The target is the DUF732 domain-containing protein from Epidermidibacterium keratini.

Target sequence: MKKFAAAALVVAPMMLLAGCSKPSQDELHKSLVDDAEAQGAPPEVATAFADCAAPKLYEELSASSLNTIVENGLGPDTKVSEDDKKAGDKIVADCVTEAGG

Starting binder: GGGGLFAFIILIAIATSRYEVRKLLRRIEDSGDERARRLVERFAEIDREVEAKFREFKESGVDPEEAVAFFRRAYRDFLRELEEALQ

This is the structural model for those sequences.
């Protein structure tokens, strides 16, 4: 029985890393710039959006939601928890509005 | 509700269009063109229509890519007019 505890350590880190660690704030910022540019935003708009949104999203959203955003981008198909959707919606809307002046 | 994180592509399309309008309007204003005040007033009218339509699309659940196309068109003719004014 205790012999399986060592094998579980190898499996557990792989499963936990998928949902437990946040991306770096630099990774999040780059992902947000890339997402805005992919939608046709000029670099100035994309950077202003990411400068506003990255620190706020990083602080308020779960690691799982942040990883989903980095991996899949911001879009209608991006699935996050209901609470994180509400917080993220407000942050994204506020920061895009600021970026567009 | 219909708003939120997943309205991003629509909001970026609006913000990008507004950014481009503001760049051209600033150049027209800086040139001393007498049309600048009327063009600023038209921009404000377009913005009000866009804001009202965004609220409508958000509540009705319109396909996000169709909404993007609509909002890009809403500014397209005005952008063309501004570019012609700078010739």
């Amino acid at each position: 029985m205790k012999k399986f505890a060592a094998a579980a350590l190898v499996v557990a880190p792989m499963m936990l890393l998928a949902g437990c660690s946040k991306p770096s704030q630099d990774e999040l910022h780059k992902s947000l710039v890339d997402d805005a540019e992919a939608q046709g935003a000029p670099p100035e708009v994309a950077t202003a959006f990411a400068d506003c949104a990255a620190p706020k999203l990083y602080e308020e959203l779960s690691a799982s939601s942040l990883n989903t955003i980095v991996e899949n981008g911001l879009g209608p198909d991006t699935k996050v928890s209901e609470d994180d959707k509400k917080a993220g919606d407000k942050i994204v809307a506020d920061c895009v509005t600021e970026a567009g002046g | 509700g219909g708003g939120g994180l997943f309205a991003f592509i629509i909001l970026i399309a609006i913000a990008t269009s507004r950014y481009e309008v503001r760049k051209l309007l600033r150049r027209i204003e800086d040139s001393g063109d007498e049309r600048a005040r009327r063009l600023v007033e038209r921009f404000a009218e377009i913005d009000r229509e866009v804001e009202a339509k965004f609220r409508e699309f958000k509540e009705s659940g319109v396909d996000p890519e169709e909404a993007v196309a609509f909002f890009r068109r809403a500014y397209r003719d005005f952008l063309r007019e501004l570019e012609e004014a700078l010739q």

All structures and binding effects described here were predicted by computer, not measured in a laboratory.

## Step 1: R22N

With R22N, the modelled interface improved. The binder's R22, in its first helix, had rested against the target's last residue, G101, and hydrogen-bonded to its backbone. The shorter asparagine bonded to the backbone of G100 instead, and the binder's A15 gained a contact with target V96. Glycines offer little but backbone, which a compact amide may suit well. This design became the current lead.

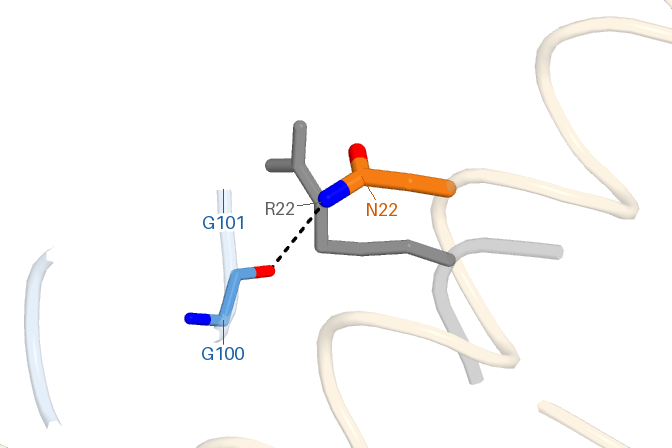
R22N beside target G100 and G101, with the old side chain in gray, the new one in orange and target residues in blue. These views use one predicted model apiece and draw its polar contacts as dashes; the description keeps to bonds found in a majority of the models.

## Step 2: R18A

R18A was predicted to bind worse than the current lead. The binder's R18, one helical turn before N22, had been hydrogen-bonding to the backbone of target G101. Alanine has neither the reach nor a side-chain donor for that bond, and it only grazed target G100. The arginine stayed.

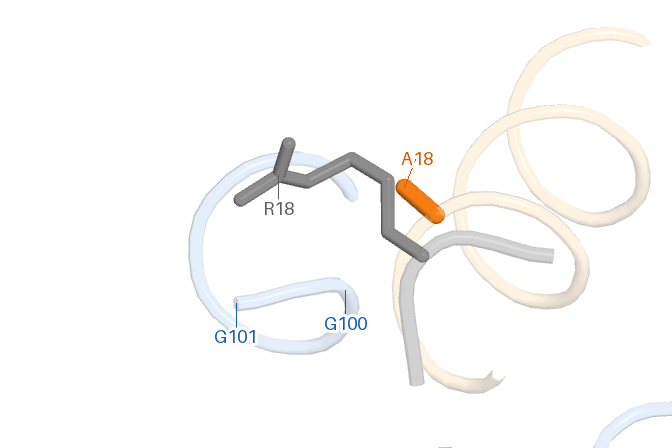
R18A near target G100 and G101.

## Step 3: R18V

Predicted affinity fell with R18V. Valine could not replace the bond to target G101 and hardly met G100. Elsewhere, the binder's N22 lost its bond to target G100, while F8 and I12 lost contact with target Q39 and A41, respectively. A new bond from binder R72 to the target's Q39 backbone evidently did not compensate, and the mutation was dropped.

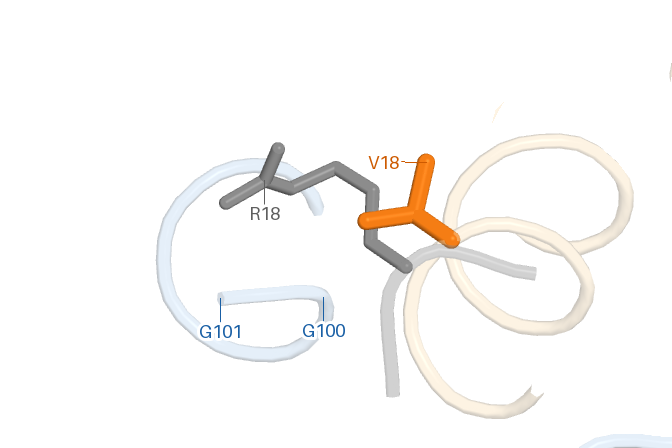
R18V with target G100 and G101.

## Step 4: T16P

T16P made the binder far less likely to bind, by the model. T16 had sat against target P42, whereas the mutant could not be placed on the target reliably, leaving no contacts to compare. Proline lacks the backbone NH that a helix needs, so it may have distorted the binding helix. Threonine was retained.

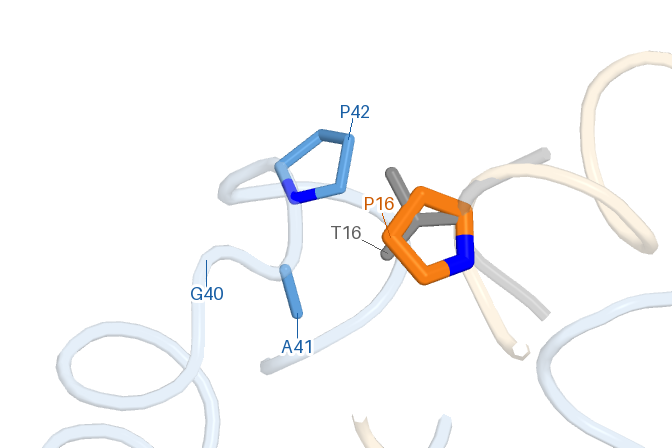
T16P alongside target G40, A41 and P42.

## Step 5: N22Q

N22Q was expected to reduce affinity. Glutamine carries the same amide on a longer arm, and its hydrogen bond went to the backbone of target G101 instead of G100. The binder's R18 bonded to target G100 and R72 to Q39, but L5 lost touch with target G75 and A15 with V96. The extra length may have shifted how the helix sat, so the current lead kept asparagine.

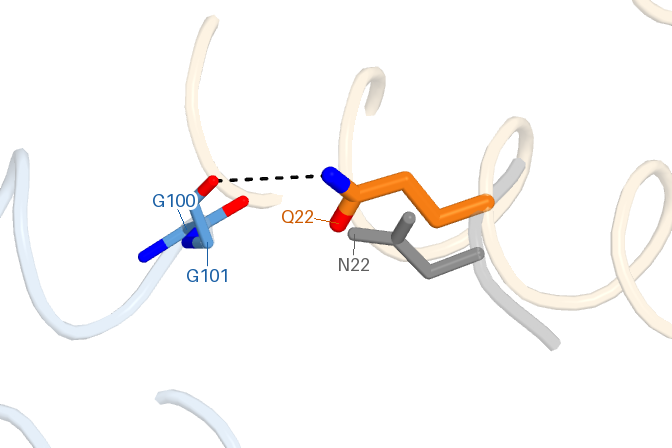
N22Q next to target G100 and G101.

## Step 6: T16E

The modelled interface deteriorated sharply with T16E. In place of threonine's contact with target P42, the model offered no dependable binding arrangement. Glutamate is comfortable in helices, so the likely trouble differed from proline's: a longer, charged side chain may be a poor neighbour for a nonpolar ring on an acidic target. It was not kept.

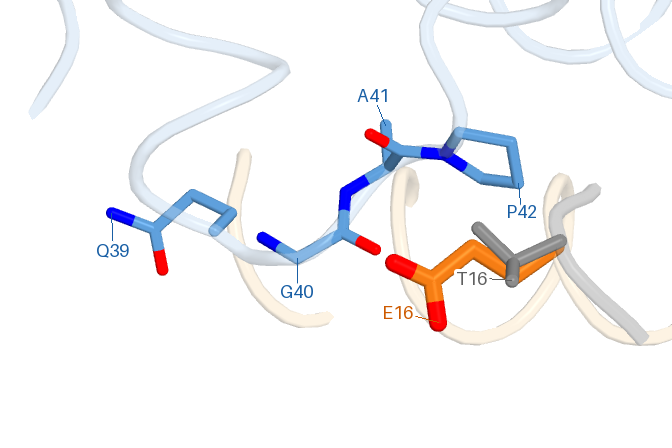
T16E near target Q39, G40, A41 and P42.

## Step 7: F8K

Predicted affinity plunged with F8K. The binder's F8 had occupied a largely hydrophobic pocket formed by target D35, A36, Q39, F49, L74, V92 and V96. Lysine made a salt bridge with D35, touched L74 and hydrogen-bonded to its backbone, but gave up the rest of the pocket. Those polar interactions apparently could not repay the loss of a buried ring, and F8 stayed.

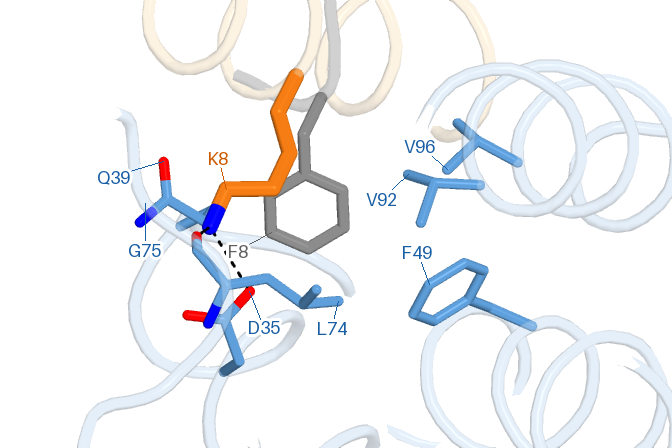
F8K among target D35, Q39, F49, L74, V92 and V96.

## Step 8: F8E

F8E, too, was predicted to bind much worse. Of the ring's partners in the target, glutamate still nestled against only L74 and V92, and it brought a negative charge close to D35. Repulsion probably added to the damage, but since lysine had also fared badly, the shared problem seemed to be a charge replacing hydrophobic bulk. The current lead stood.

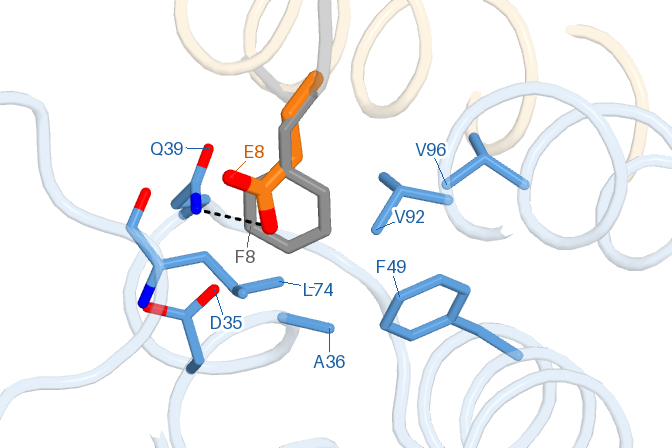
F8E with target D35, A36, Q39, F49, L74, V92 and V96.

## Step 9: I9V

I9V left predicted affinity essentially unchanged. The binder's I9 had leaned on target Q39, and valine did the same with one carbon fewer. That carbon seemed to contribute little, in contrast to the ring next door. With nothing gained, the current lead kept isoleucine.

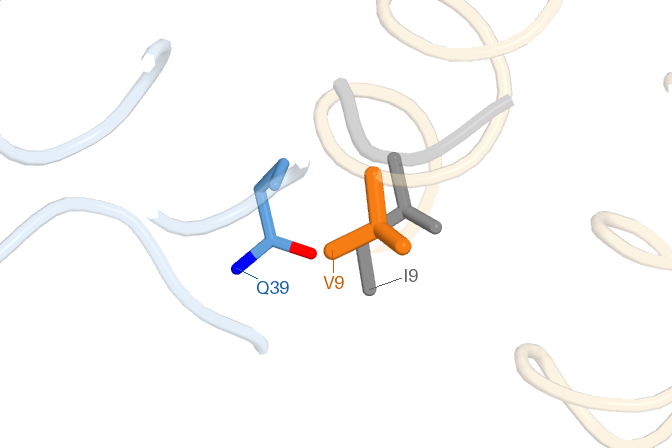
I9V beside target Q39.

## Step 10: R18N

R18N made the design less likely to bind, by the model. Asparagine can donate hydrogen bonds, yet here it merely brushed target G100 and did not reproduce arginine's bond to G101. The binder's N22 also lost its bond to target G100. Taken with alanine and valine, this suggested that position 18 needed reach as well as polarity, and R18 remained.

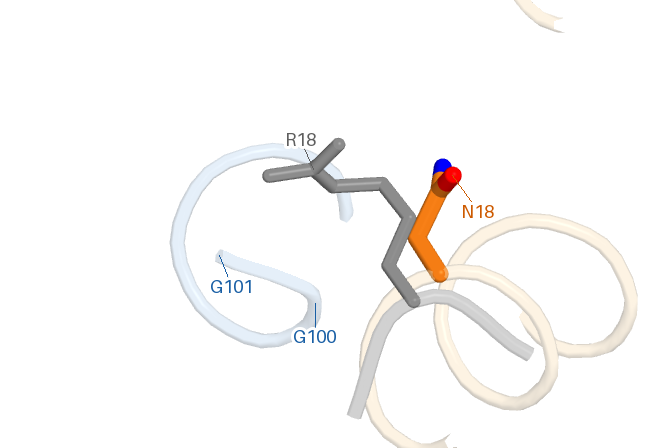
R18N close to target G100 and G101.

## Step 11: F8I/I9V/A15M

F8I/I9V/A15M was expected to reduce affinity greatly. In the current lead, these binder positions had met the target's F49 pocket, Q39 and V96, respectively; the mutant had no trustworthy placement. I9V had been neutral alone, so suspicion fell on isoleucine underfilling the pocket or methionine crowding V96. This step could not separate those possibilities, and the set was discarded.

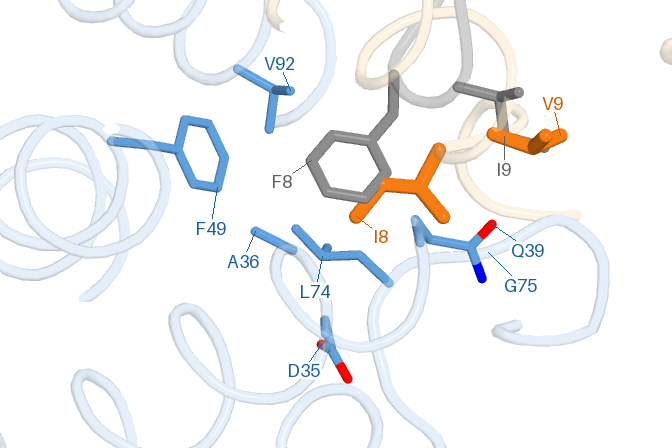
The F8I and I9V mutations with target D35, A36, Q39, F49, L74 and V92.

## Step 12: L5Q/L11R/I12F

With L5Q/L11R/I12F, the modelled interface deteriorated severely. The binder's L5 had lain along target L74, G75 and P76, L11 against A93 and V96, and I12 among A36, Q39, A41 and V96. The model could not settle on a complex for the mutant. Losing hydrophobic side chains at 5 and 11, or forcing a ring in at 12, could each have been responsible. None was carried forward.

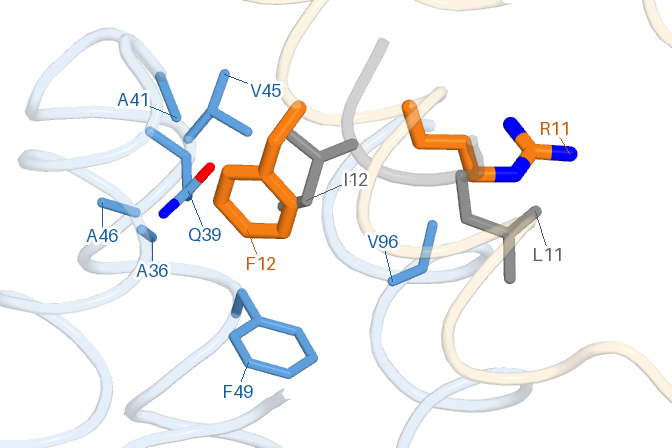
The I12F and L11R mutations near target A36, Q39, A41, V45, F49 and V96.

## Step 13: A15S

A15S was predicted to bind about as well as the current lead. Serine preserved alanine's contact with target V96 and added a hydrogen bond to that residue's backbone. A hydroxyl must shed water to make such a bond, which may explain why it brought no net benefit. Alanine stayed in place.

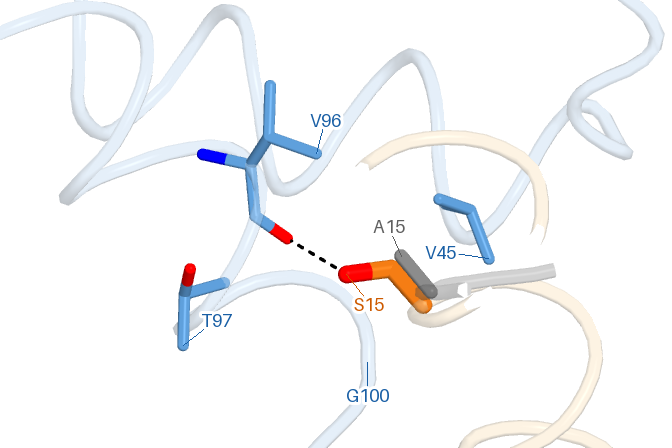
A15S with target V45, V96, T97 and G100.

## Step 14: F8M/I9V/A15S

Predicted affinity dropped with F8M/I9V/A15S. Methionine retained much of the target pocket, touching D35, Q39, F49, L74 and V92, but missed A36 and V96. The binder's V9 still touched target Q39 and added a bond through its own backbone, while S15 bonded to the backbone of target V96 and G100. Since I9V and A15S had each been neutral, losing the ring was the likeliest cause. The current lead was unchanged.

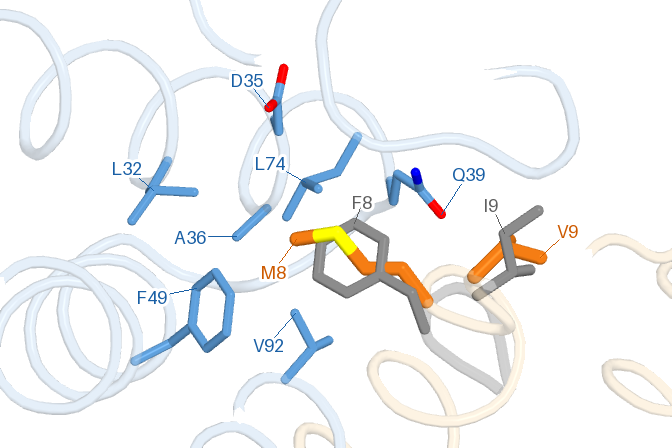
The F8M and I9V mutations among target D35, A36, Q39, F49, L74 and V92.

## Step 15: F8M

On its own, F8M was predicted to bind far worse than the current lead. Methionine reached only target Q39 and L74, and the binder's I9 lost its contact with Q39. A flexible hydrophobic chain seemed a poor substitute for a broad, rigid ring. The milder loss in the previous step suggested that I9V and A15S together had cushioned the change, though their shares were unclear. Phenylalanine was kept.

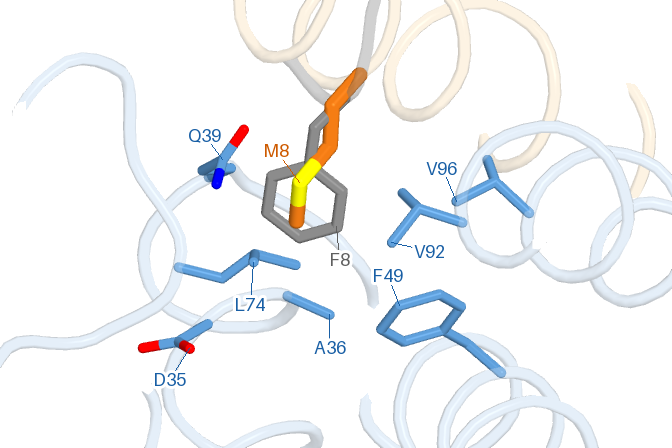
F8M with target D35, A36, Q39, F49, L74, V92 and V96.

## Step 16: F6D

Predicted affinity rose sharply with F6D. The binder's F6, at the start of the first helix, had made no consistent contact with the target, whereas aspartate formed a salt bridge with target K85.

The preceding binder loop also changed its contacts. G4 gained a backbone-to-backbone hydrogen bond with target D89, and L5 bonded to D89 through its backbone and touched G88, while leaving G75. Trading an idle ring for a complementary charge may have anchored this whole end of the binder. The design became the current lead, carrying F6D/R22N.

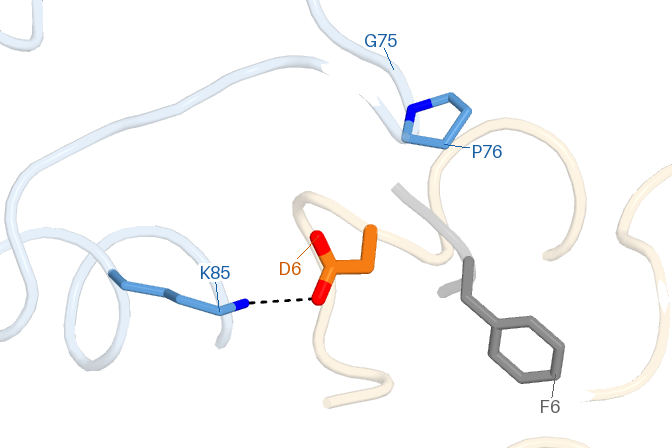
F6D near target G75, P76 and K85.

## Step 17: F8V/R18S/Y19H

F8V/R18S/Y19H left the design much less likely to bind, by the model, and without a credible bound structure. The binder's F8 had filled the pocket and R18 had bonded to target G101. Y19 had covered target P42, E44 and V45, with a backbone-to-backbone bond to G100. Earlier losses at 8 and 18 made those mutations plausible culprits, so little could be concluded about histidine at 19. The set was rejected.

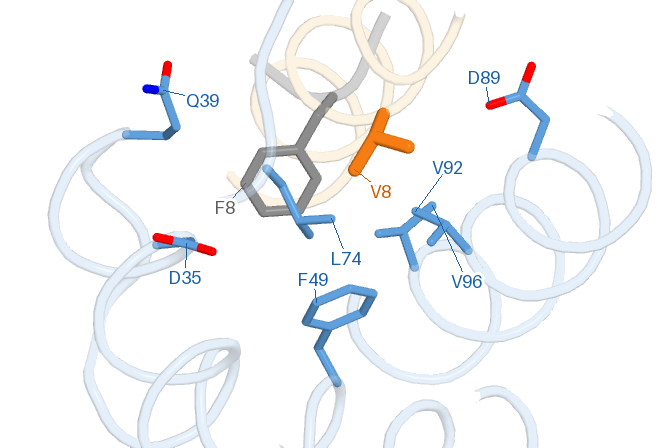
The F8V mutation with target D35, Q39, F49, L74, V92 and V96.

## Step 18: N22L

The modelled interface deteriorated with N22L. Leucine is close to asparagine in size, but its side chain cannot hydrogen-bond. It rested against target G101 without replacing the bond to G100, and the binder's R18 lost its own bond to G101. The target's glycine tail appeared to favor a short polar partner here, so N22 remained.

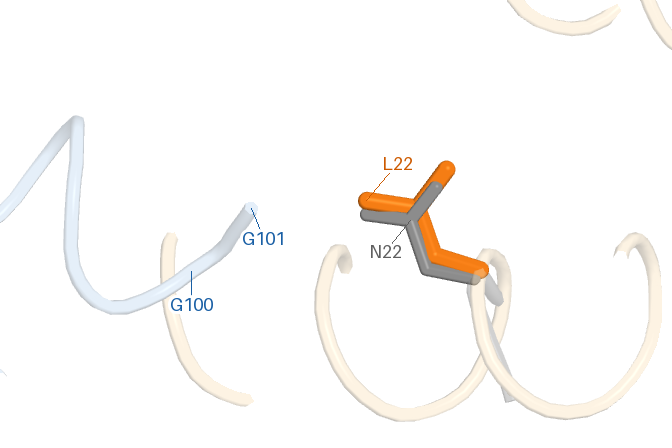
N22L beside target G100 and G101.

## Step 19: G4A/L5I/I9K

G4A/L5I/I9K was expected to enhance affinity. In the binder's loop, A4 gave up glycine's backbone-to-backbone bond with target D89 but kept another bond to that residue, and made new close contacts with D89, V92 and A93. Where L5 had lain against target G88 and D89, I5 lay against L74, T78 and G88. It retained its backbone bond to D89 and added one to the backbone of G75.

In the helix, K9 leaned on target Q39 as isoleucine had. The binder's D6 gained a contact with target P76, while L11 lost A93. A snugger loop was a plausible explanation, but no mutation was tested alone, and all were kept together.

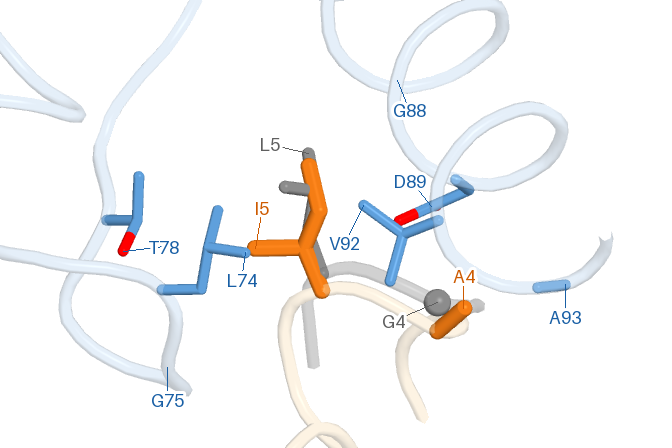
The L5I and G4A mutations among target L74, G75, T78, G88, D89, V92 and A93.

## What the predictions favor

The best design carried G4A/L5I/F6D/I9K/R22N. It was predicted to bind far better than the starting binder, and the model was confident in its interface.

Final binder: GGGAIDAFKILIAIATSRYEVNKLLRRIEDSGDERARRLVERFAEIDREVEAKFREFKESGVDPEEAVAFFRRAYRDFLRELEEALQ

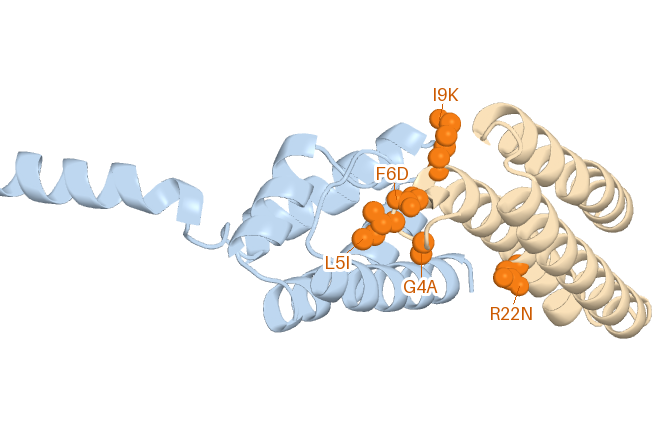
The final complex, with the target in pale blue, the binder in pale orange and side chains that differ from the start as orange spheres.

The predictions favored a hydrophobic centre with polar anchors at both ends. At the centre, phenylalanine at binder position 8 filled the pocket around target F49, L74, V92 and V96. Nearby, binder L11, I12 and A15 all met target V96, while T16 and Y19 covered P42, although L11, I12 and Y19 were never changed alone. Position 15 accepted alanine or serine, and position 9, beside target Q39, was permissive.

At one end, the model favored aspartate at binder position 6 to pair with target K85, the largest single gain. Alanine at 4 and isoleucine at 5, judged only together with lysine at 9, fitted along the target surface around L74 and D89. At the other end, it preferred a long arginine at 18 and a short asparagine at 22, both hydrogen-bonding to the backbone of the target's G100–G101 tail.

The changes to avoid, by these predictions, were charged or smaller side chains in place of the ring at 8, proline or glutamate at 16, short residues at 18, and longer or nonpolar ones at 22.